# Shaping a nanobody against Cas2

The target was the CRISPR-associated endoribonuclease Cas2 from Ignavibacteria.

Target sequence: MIYLIAYDVEDDKQRLRISNLLEDYGVRVQRSVFECKLTSLLYKKFINKLKELITDEVNIRIYPLCKECCIKAVGFGTLKKLPGLKGYEII

Starting nanobody, numbered sequentially along the chain: QVQLQESGGGLVQPGGSLRLSCAASGSISSNYLAGWYRQAPGKQREPVAISVNENYLIYAEPVKGRFTISRDNAQNKVYLQMNSLKPEDTAVYYCWLFDLGKFAESWGQGTQVTVSS

Predicted structure:
Amino acid sequence: MIYLIAYDVEDDKQRLRISNLLEDYGVRVQRSVFECKLTSLLYKKFINKLKELITDEVNIRIYPLCKECCIKAVGFGTLKKLPGLKGYEII
Amino acid sequence: QVQLQESGGGLVQPGGSLRLSCAASGSISSNYLAGWYRQAPGKQREPVAISVNENYLIYAEPVKGRFTISRDNAQNKVYLQMNSLKPEDTAVYYCWLFDLGKFAESWGQGTQVTVSS
């Protein structure tokens, strides 16, 4: 399943450790947002690894994206290349 | 586009061993998840073993200690060594790859593994 993972972390070291973990499973789509491929086998271990990185105050949200919802996703912007899910429009 | 082809399935007695191979061809990014799924008759396809990278390997509980996933990134091949096979391991085994650069999933056609005396 694809997951949207967003984090709000003030500490630069902790932010880097979180983003380095997420890069093993997915692609950065916004400054602090990733789209990650987490199979049922990976999910629990990934959650445990993520929790082990947390040493300070953080805000992390994880949203599962069903296939039907992913097809409906849209994006807008000035970037010529679209990371992650399709459906991006360059304006 | 990535194409996956499995080999190495067959009929084996309980306690025997098989080695599955998967050859990935086509345009593949440097970073990818790879693994093996299986589907027994009348059951849903389930993950068996996944390689996040060469050094981080994850196994489903029923196969821990008996199955070993490995990968050859230079040849883009993925392997599953299956030891101490049980009748419960009888299934079609599918090679799976998720290309992180392209954000795209690929499946092999499957190879039958049958464990029976």
């Amino acid at each position: 399943m694809i997951y949207l993972i967003a984090y709000d972390v003030e500490d630069d070291k902790q932010r880097l450790r979180i983003s380095n973990l997420l890069e093993d499973y997915g692609v950065r789509v916004q400054r602090s947002v990733f789209e990650c491929k987490l199979t049922s086998l990976l999910y629990k271990k990934f959650i445990n690894k993520l929790k082990e990185l947390i040493t300070d105050e953080v805000n992390i949200r994880i949203y599962p994206l069903c296939k039907e919802c992913c097809i409906k996703a849209v994006g807008f912007g000035t970037l010529k290349k679209l990371p992650g899910l399709k459906g991006y429009e360059i304006i | 586009q990535v194409q996956l082809q499995e080999s190495g399935g067959g009929l084996v007695q309980p306690g025997g061993s098989l080695r599955l191979s998967c050859a990935a061809s086509g345009s593949i990014s440097s970073n990818y998840l790879a693994g093996w799924y299986r589907q027994a008759p009348g059951k849903q396809r389930e993950p068996v073993a996944i390689s996040v990278n060469e050094n981080y390997l994850i196994y489903a509980e029923p196969v821990k200690g008996r199955f070993t996933i490995s990968r050859d990134n230079a040849q883009n091949k993925v392997y599953l060594q299956m030891n101490s096979l049980k009748p419960e391991d009888t299934a079609v085994y599918y090679c799976w790859l998720f290309d992180l650069g392209k954000f795209a999933e690929s499946w092999g056609q499957g190879t039958q593994v049958t464990v029976s005396s």

Every structure here was computed, and every effect on binding was judged from a model's prediction rather than measured.

## Trial 1

We begin with Ala34→Val + Ile58→Leu, which scored far below the starting design, our first running best. In the binder, CDR1's Ala34 had no stable target contact, while CDR2's Ile58 rested against target Leu41, Leu42 and Lys45. These were modest chemical changes, yet the variant could not be placed reliably.

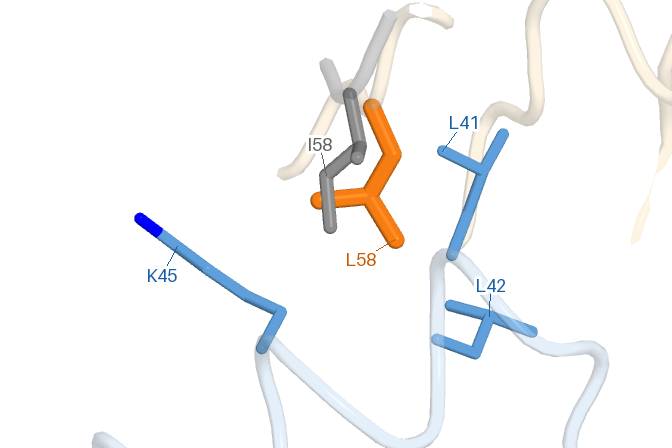
Ile58→Leu, with the old side chain gray, the new one orange, and target Leu41, Leu42 and Lys45 blue. The close-ups each come from a single predicted structure, whose polar contacts are dashed; the text follows the consensus of the predictions, so the two can differ.

## Trial 2

Asn31→Asp + Asn55→Ser was predicted to be very harmful. Neither asparagine, in CDR1 and CDR2 respectively, had touched the target consistently, so the contacts do not explain why the binding mode became uncertain.

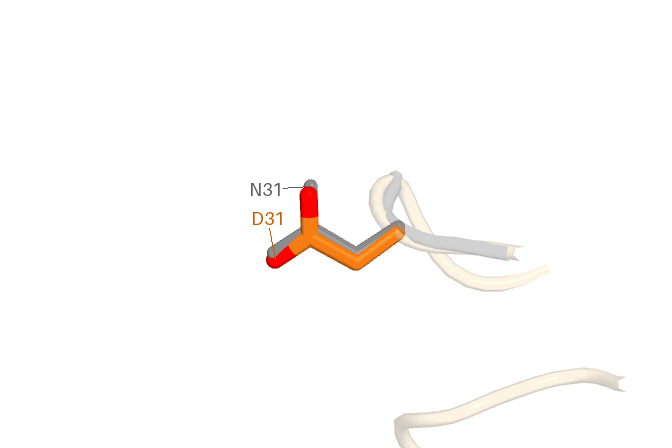
Asn31→Asp overlaid on the earlier pose, with no target residue near enough to draw.

## Trial 3

In CDR3, Phe98→Ser + Phe103→Tyr fell far below the running best. Phe98 had lain against target Ile2 and Lys37, and Phe103 against Ile2, Val27, Glu35 and Gly84. No convincing complex emerged, perhaps because removing one ring and adding a hydroxyl to the other disturbed nonpolar packing.

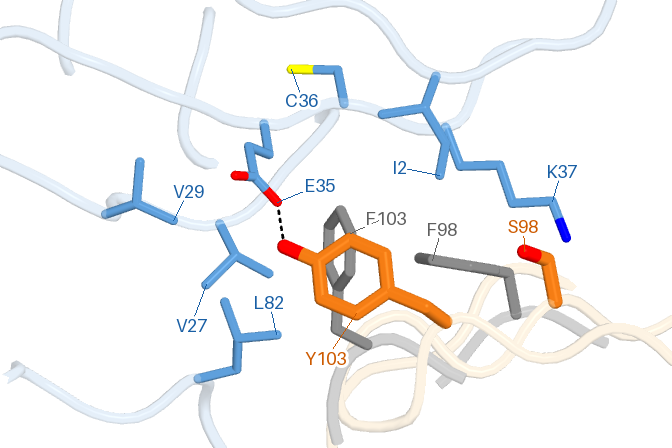
Phe98→Ser + Phe103→Tyr near target Ile2, Val27, Glu35 and Lys37.

## Trial 4

Tyr59→Arg + Phe98→Val + Phe103→Leu also scored far below the running best, with no dependable placement. CDR2's Tyr59 had only grazed target Leu41. Both CDR3 replacements stayed hydrophobic, suggesting that ring size or shape mattered, although the new arginine could also have been responsible.

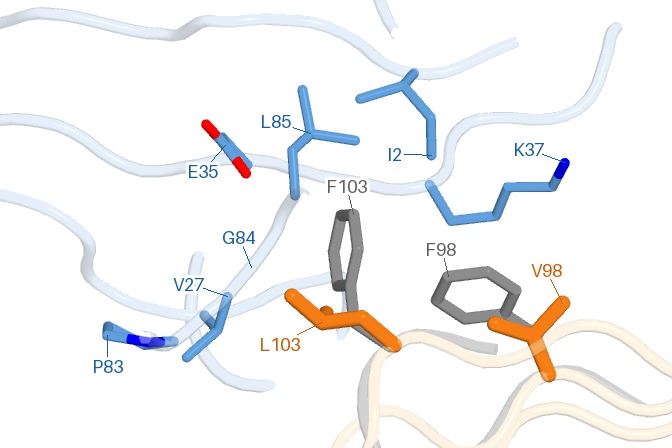
Phe98→Val + Phe103→Leu overlaid on the earlier pose, near target Ile2, Val27, Glu35 and Lys37.

## Trial 5

The prediction for Tyr56→Lys + Trp96→Ile was strongly harmful. CDR2's Tyr56 had leaned on target Lys49, and CDR3's Trp96 on Lys37 and Thr39. The new geometry was uncertain, but repulsion between lysines and loss of tryptophan's broad surface were both plausible costs.

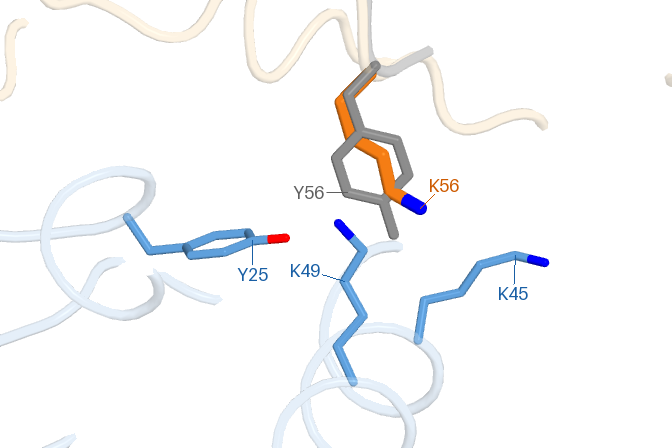
Tyr56→Lys overlaid on the earlier pose, beside target Tyr25, Lys45 and Lys49.

## Trial 6

Next came Leu100→Phe + Glu105→Met, which scored far below the running best. In CDR3, Leu100 had touched target Tyr25, and Glu105 had formed a salt bridge with target Lys37. Neutral methionine cannot preserve that pairing, and phenylalanine needs more room; either might explain the unresolved pose.

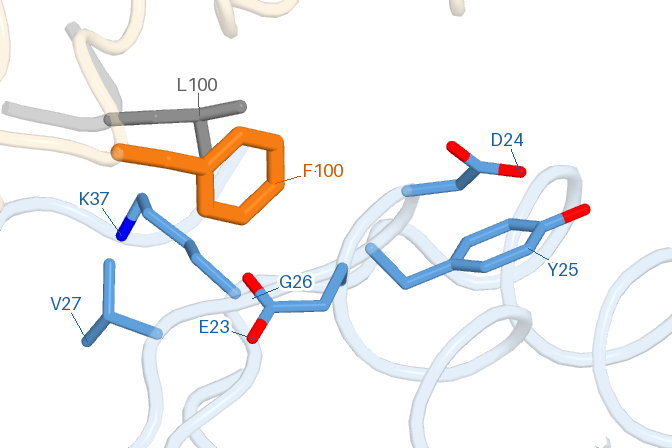
Leu100→Phe near target Tyr25, Gly26 and Lys37.

## Trial 7

Ala34→Val + Val52→Thr + Asn55→Val was predicted to be very harmful. Of these, only CDR2's Val52 had a steady partner, target Tyr25. Threonine offers a similar shape with a hydroxyl, but without a trustworthy complex we cannot single out any substitution.

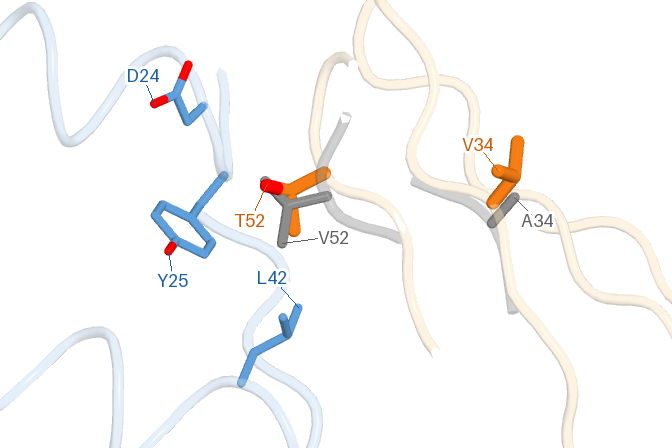
Ala34→Val + Val52→Thr with target Asp24, Tyr25 and Leu42.

## Trial 8

With Tyr56→Glu + Phe98→Ile, the design dropped far below the running best and had no reliable pose. An acid replacing the ring beside target Lys49 looked chemically reasonable. Losing Phe98's packing against target Ile2 and Lys37 may have outweighed any benefit.

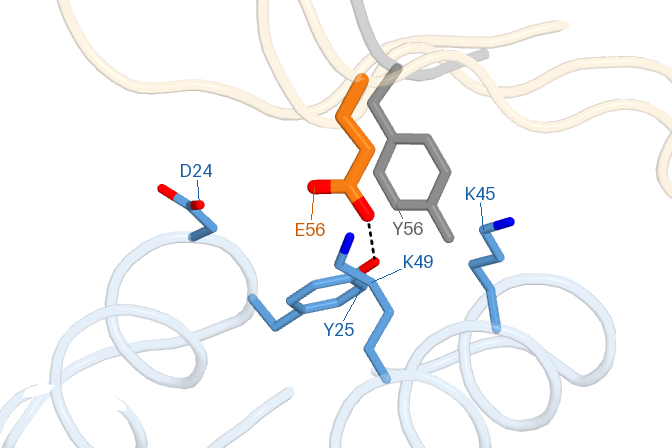
Tyr56→Glu near target Asp24, Tyr25, Lys45 and Lys49.

## Trial 9

Ile50→Phe + Trp96→Asp was predicted to be severely harmful, leaving the binder's placement unclear. CDR2's Ile50 had nestled among target Thr39, Leu41 and Leu42, where a ring might not fit. Aspartate, despite nearby target Lys37, probably could not replace Trp96's packing surface.

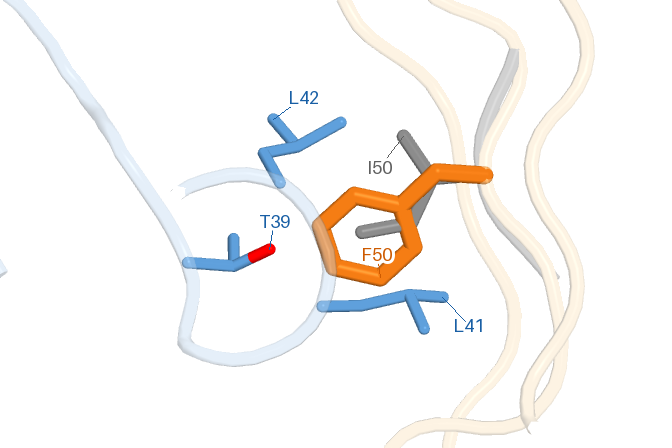
Ile50→Phe overlaid on the earlier pose, against target Thr39, Leu41 and Leu42.

## Trial 10

Tyr56→Met + Ile58→Thr + Tyr59→Ala scored above the running best, and all three CDR2 substitutions were carried forward. Position 56 switched from target Lys49 to Tyr25. The smaller Thr58 kept target Leu41 but released Leu42 and Lys45, while Ala59 still only brushed Leu41. Binder Val52 picked up target Leu42, so the gain may have come from repacking across the loop.

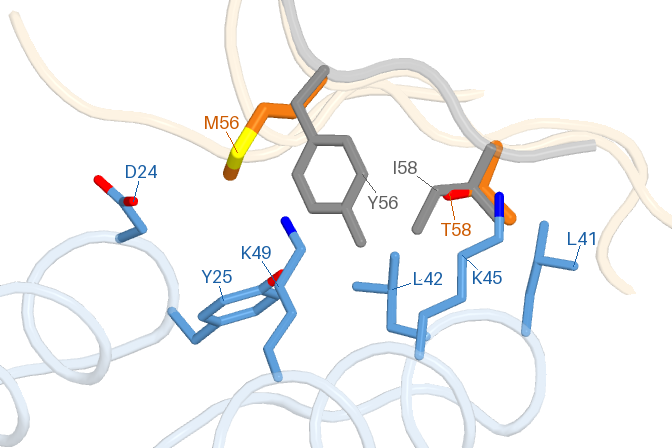
Tyr56→Met + Ile58→Thr among target Tyr25, Leu41, Leu42, Lys45 and Lys49.

## Trial 11

Asn53→Phe + Phe98→Leu + Glu105→Asn landed far below the new running best. CDR2's Asn53 had merely skimmed target Asp24, whereas Phe98 and Glu105 had both engaged target Lys37. Removing the ring and charge around that lysine could explain why no clear complex was predicted.

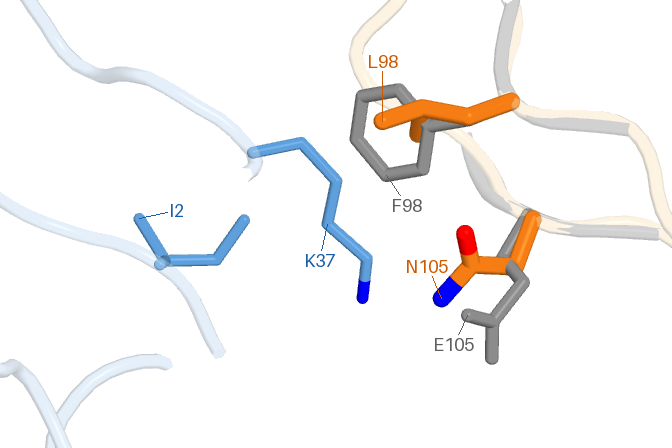
Phe98→Leu + Glu105→Asn overlaid on the earlier pose, with target Ile2 and Lys37.

## Trial 12

Phe98→Val + Phe103→Ser was predicted to be very harmful. Both rings had covered target Ile2, with Phe103 also reaching Val27, Glu35 and Gly84. The variant lacked a credible pose, probably because the smaller side chains left this patch poorly filled.

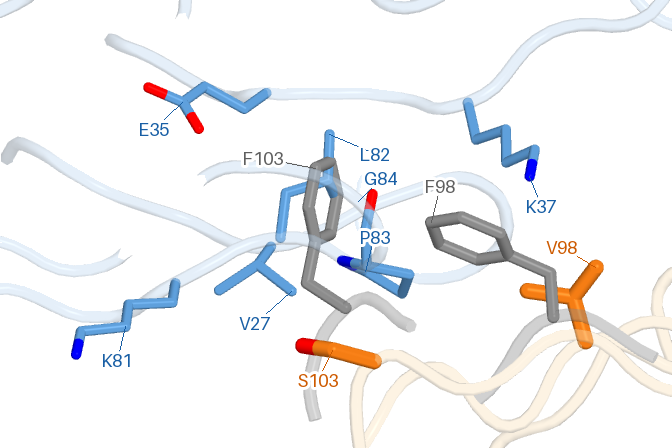
Phe98→Val + Phe103→Ser near target Val27, Glu35, Lys37 and Gly84.

## Trial 13

Met56→Asp + Thr58→Ile was predicted to be helpful and became the running best. Asp56 traded packing against target Tyr25 for salt bridges to Lys45 and Lys49, a helical turn apart. The restored Ile58 reached target Lys45 as well as Leu41. Binder Leu57's backbone also hydrogen-bonded to Lys45, though Val52 lost target Leu42. Charge pairing and fuller packing may both have contributed.

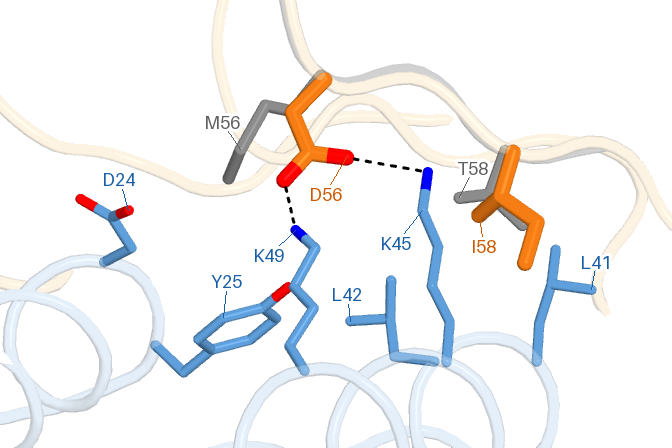
Met56→Asp + Thr58→Ile beside target Tyr25, Leu41, Lys45 and Lys49.

## Trial 14

Asp56→Tyr + Ile58→Leu + Ala104→Arg scored far below the running best. Tyr56 rested on target Lys49, and Leu58 on Leu41, Leu42 and Lys45, but Asp56's salt bridges and Leu57's hydrogen bond disappeared. CDR3's position 104, previously without a steady partner, put a positive charge near target Lys86, and binder Lys64 approached target Lys45. Attraction had apparently given way to repulsion.

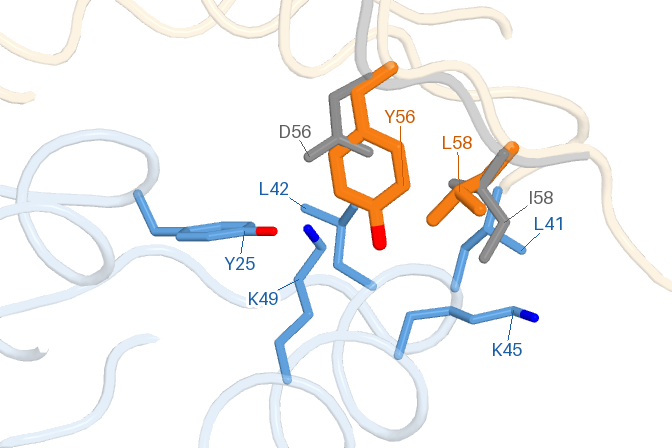
Asp56→Tyr + Ile58→Leu with target Leu41, Leu42, Lys45 and Lys49.

## Trial 15

Val52→Thr + Glu54→Arg scored above the running best, and both were kept. Thr52 retained valine's packing against target Asp24 and Tyr25 and added a hydrogen bond to Asp24. Where CDR2's Glu54 had no lasting contact, Arg54 made a salt bridge with target Glu23, hydrogen-bonded to Asn20's backbone, and met Asp24 through packing and a backbone hydrogen bond.

Between them, binder Asn53 gained hydrogen bonds to target Glu23 and Asp24. This network on an acidic patch seemingly outweighed losing Leu57's bond to target Lys45 and Leu100's contact with target Tyr25.

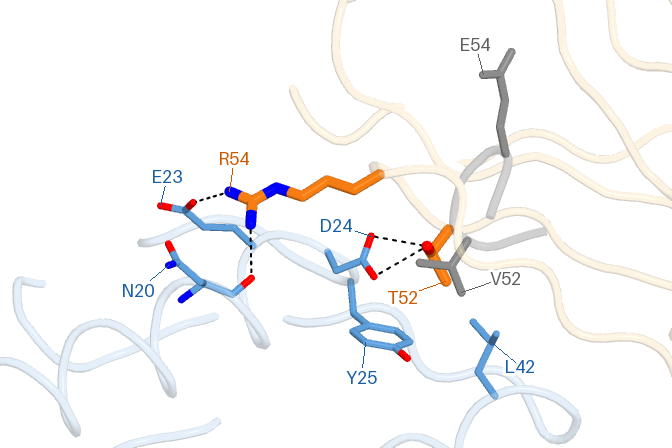
Val52→Thr + Glu54→Arg facing target Asn20, Glu23, Asp24 and Tyr25.

## Trial 16

Arg54→Ala + Ile58→Leu was predicted to be harmful. Ala54 kept only the packing against target Asp24, and binder Thr52 and Asn53 lost hydrogen bonds to Asp24 and Glu23 respectively. New contacts from binder Asn31 to target Glu23, and from Asp56 and Leu100 to target Tyr25, did not appear to compensate. Leu58 kept isoleucine's partners, which points toward the missing arginine without proving it.

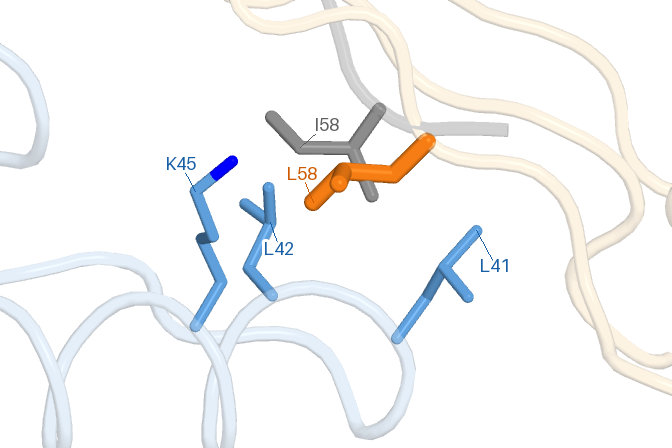
Ile58→Leu against target Leu41, Leu42 and Lys45.

## Trial 17

Thr52→Tyr + Leu100→Ser came in far below the running best, with no settled binding mode. Tyrosine may have been too large for threonine's place beside target Asp24 and Tyr25, while serine offered less surface where Leu100 had met target Gly26.

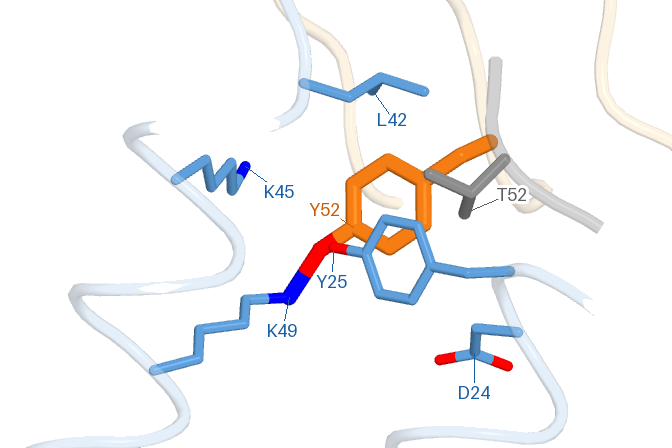
Thr52→Tyr near target Asp24, Tyr25 and Leu42.

## Trial 18

For Thr52→Ile + Glu105→Leu, the prediction was strongly harmful and the pose unreliable. These nonpolar side chains could supply neither Thr52's hydrogen bond to target Asp24 nor Glu105's salt bridge to target Lys37, and either loss may have mattered.

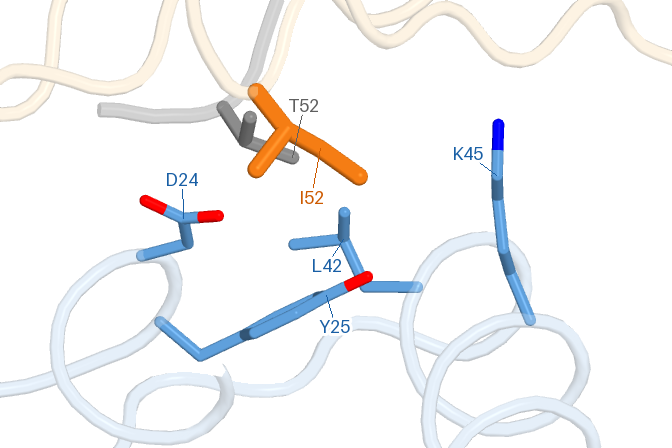
Thr52→Ile near target Asp24, Tyr25, Leu42 and Lys45.

## What the predictions favored

The overall best came from trial 15. It scored far above the start, had a confidently predicted interface, and carried Val52→Thr + Glu54→Arg + Tyr56→Asp + Tyr59→Ala, all in CDR2.

Final sequence: QVQLQESGGGLVQPGGSLRLSCAASGSISSNYLAGWYRQAPGKQREPVAISTNRNDLIAAEPVKGRFTISRDNAQNKVYLQMNSLKPEDTAVYYCWLFDLGKFAESWGQGTQVTVSS

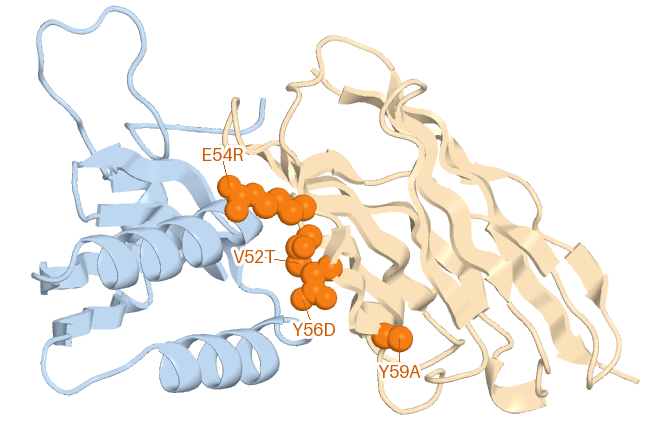
The final complex, with the target pale blue, the binder pale orange, and side chains that differ from the start as orange spheres.

So what did this target want? The predictions favored retaining the binder's nonpolar contacts: framework Pro47 with Ile50 and Ile58 around target Leu41, and Phe98 and Phe103 over target Ile2. Binder Leu33, Trp96 and Phe98 flanked target Lys37, while Glu105 matched its charge.

In CDR2, they favored complementary polar groups: a compact hydrogen-bonding threonine at 52 for target Asp24, arginine at 54 for Glu23, and aspartate at 56 for Lys45 and Lys49, with binder Asn53 bonding to the target's backbone.

Substitutions always came in groups, so each single-position preference remains an inference. With that caution, the predictions argued against shrinking the CDR3 aromatics, neutralizing Glu105, adding bulk at binder positions 50 or 52, and placing positive charges beside the target's lysines.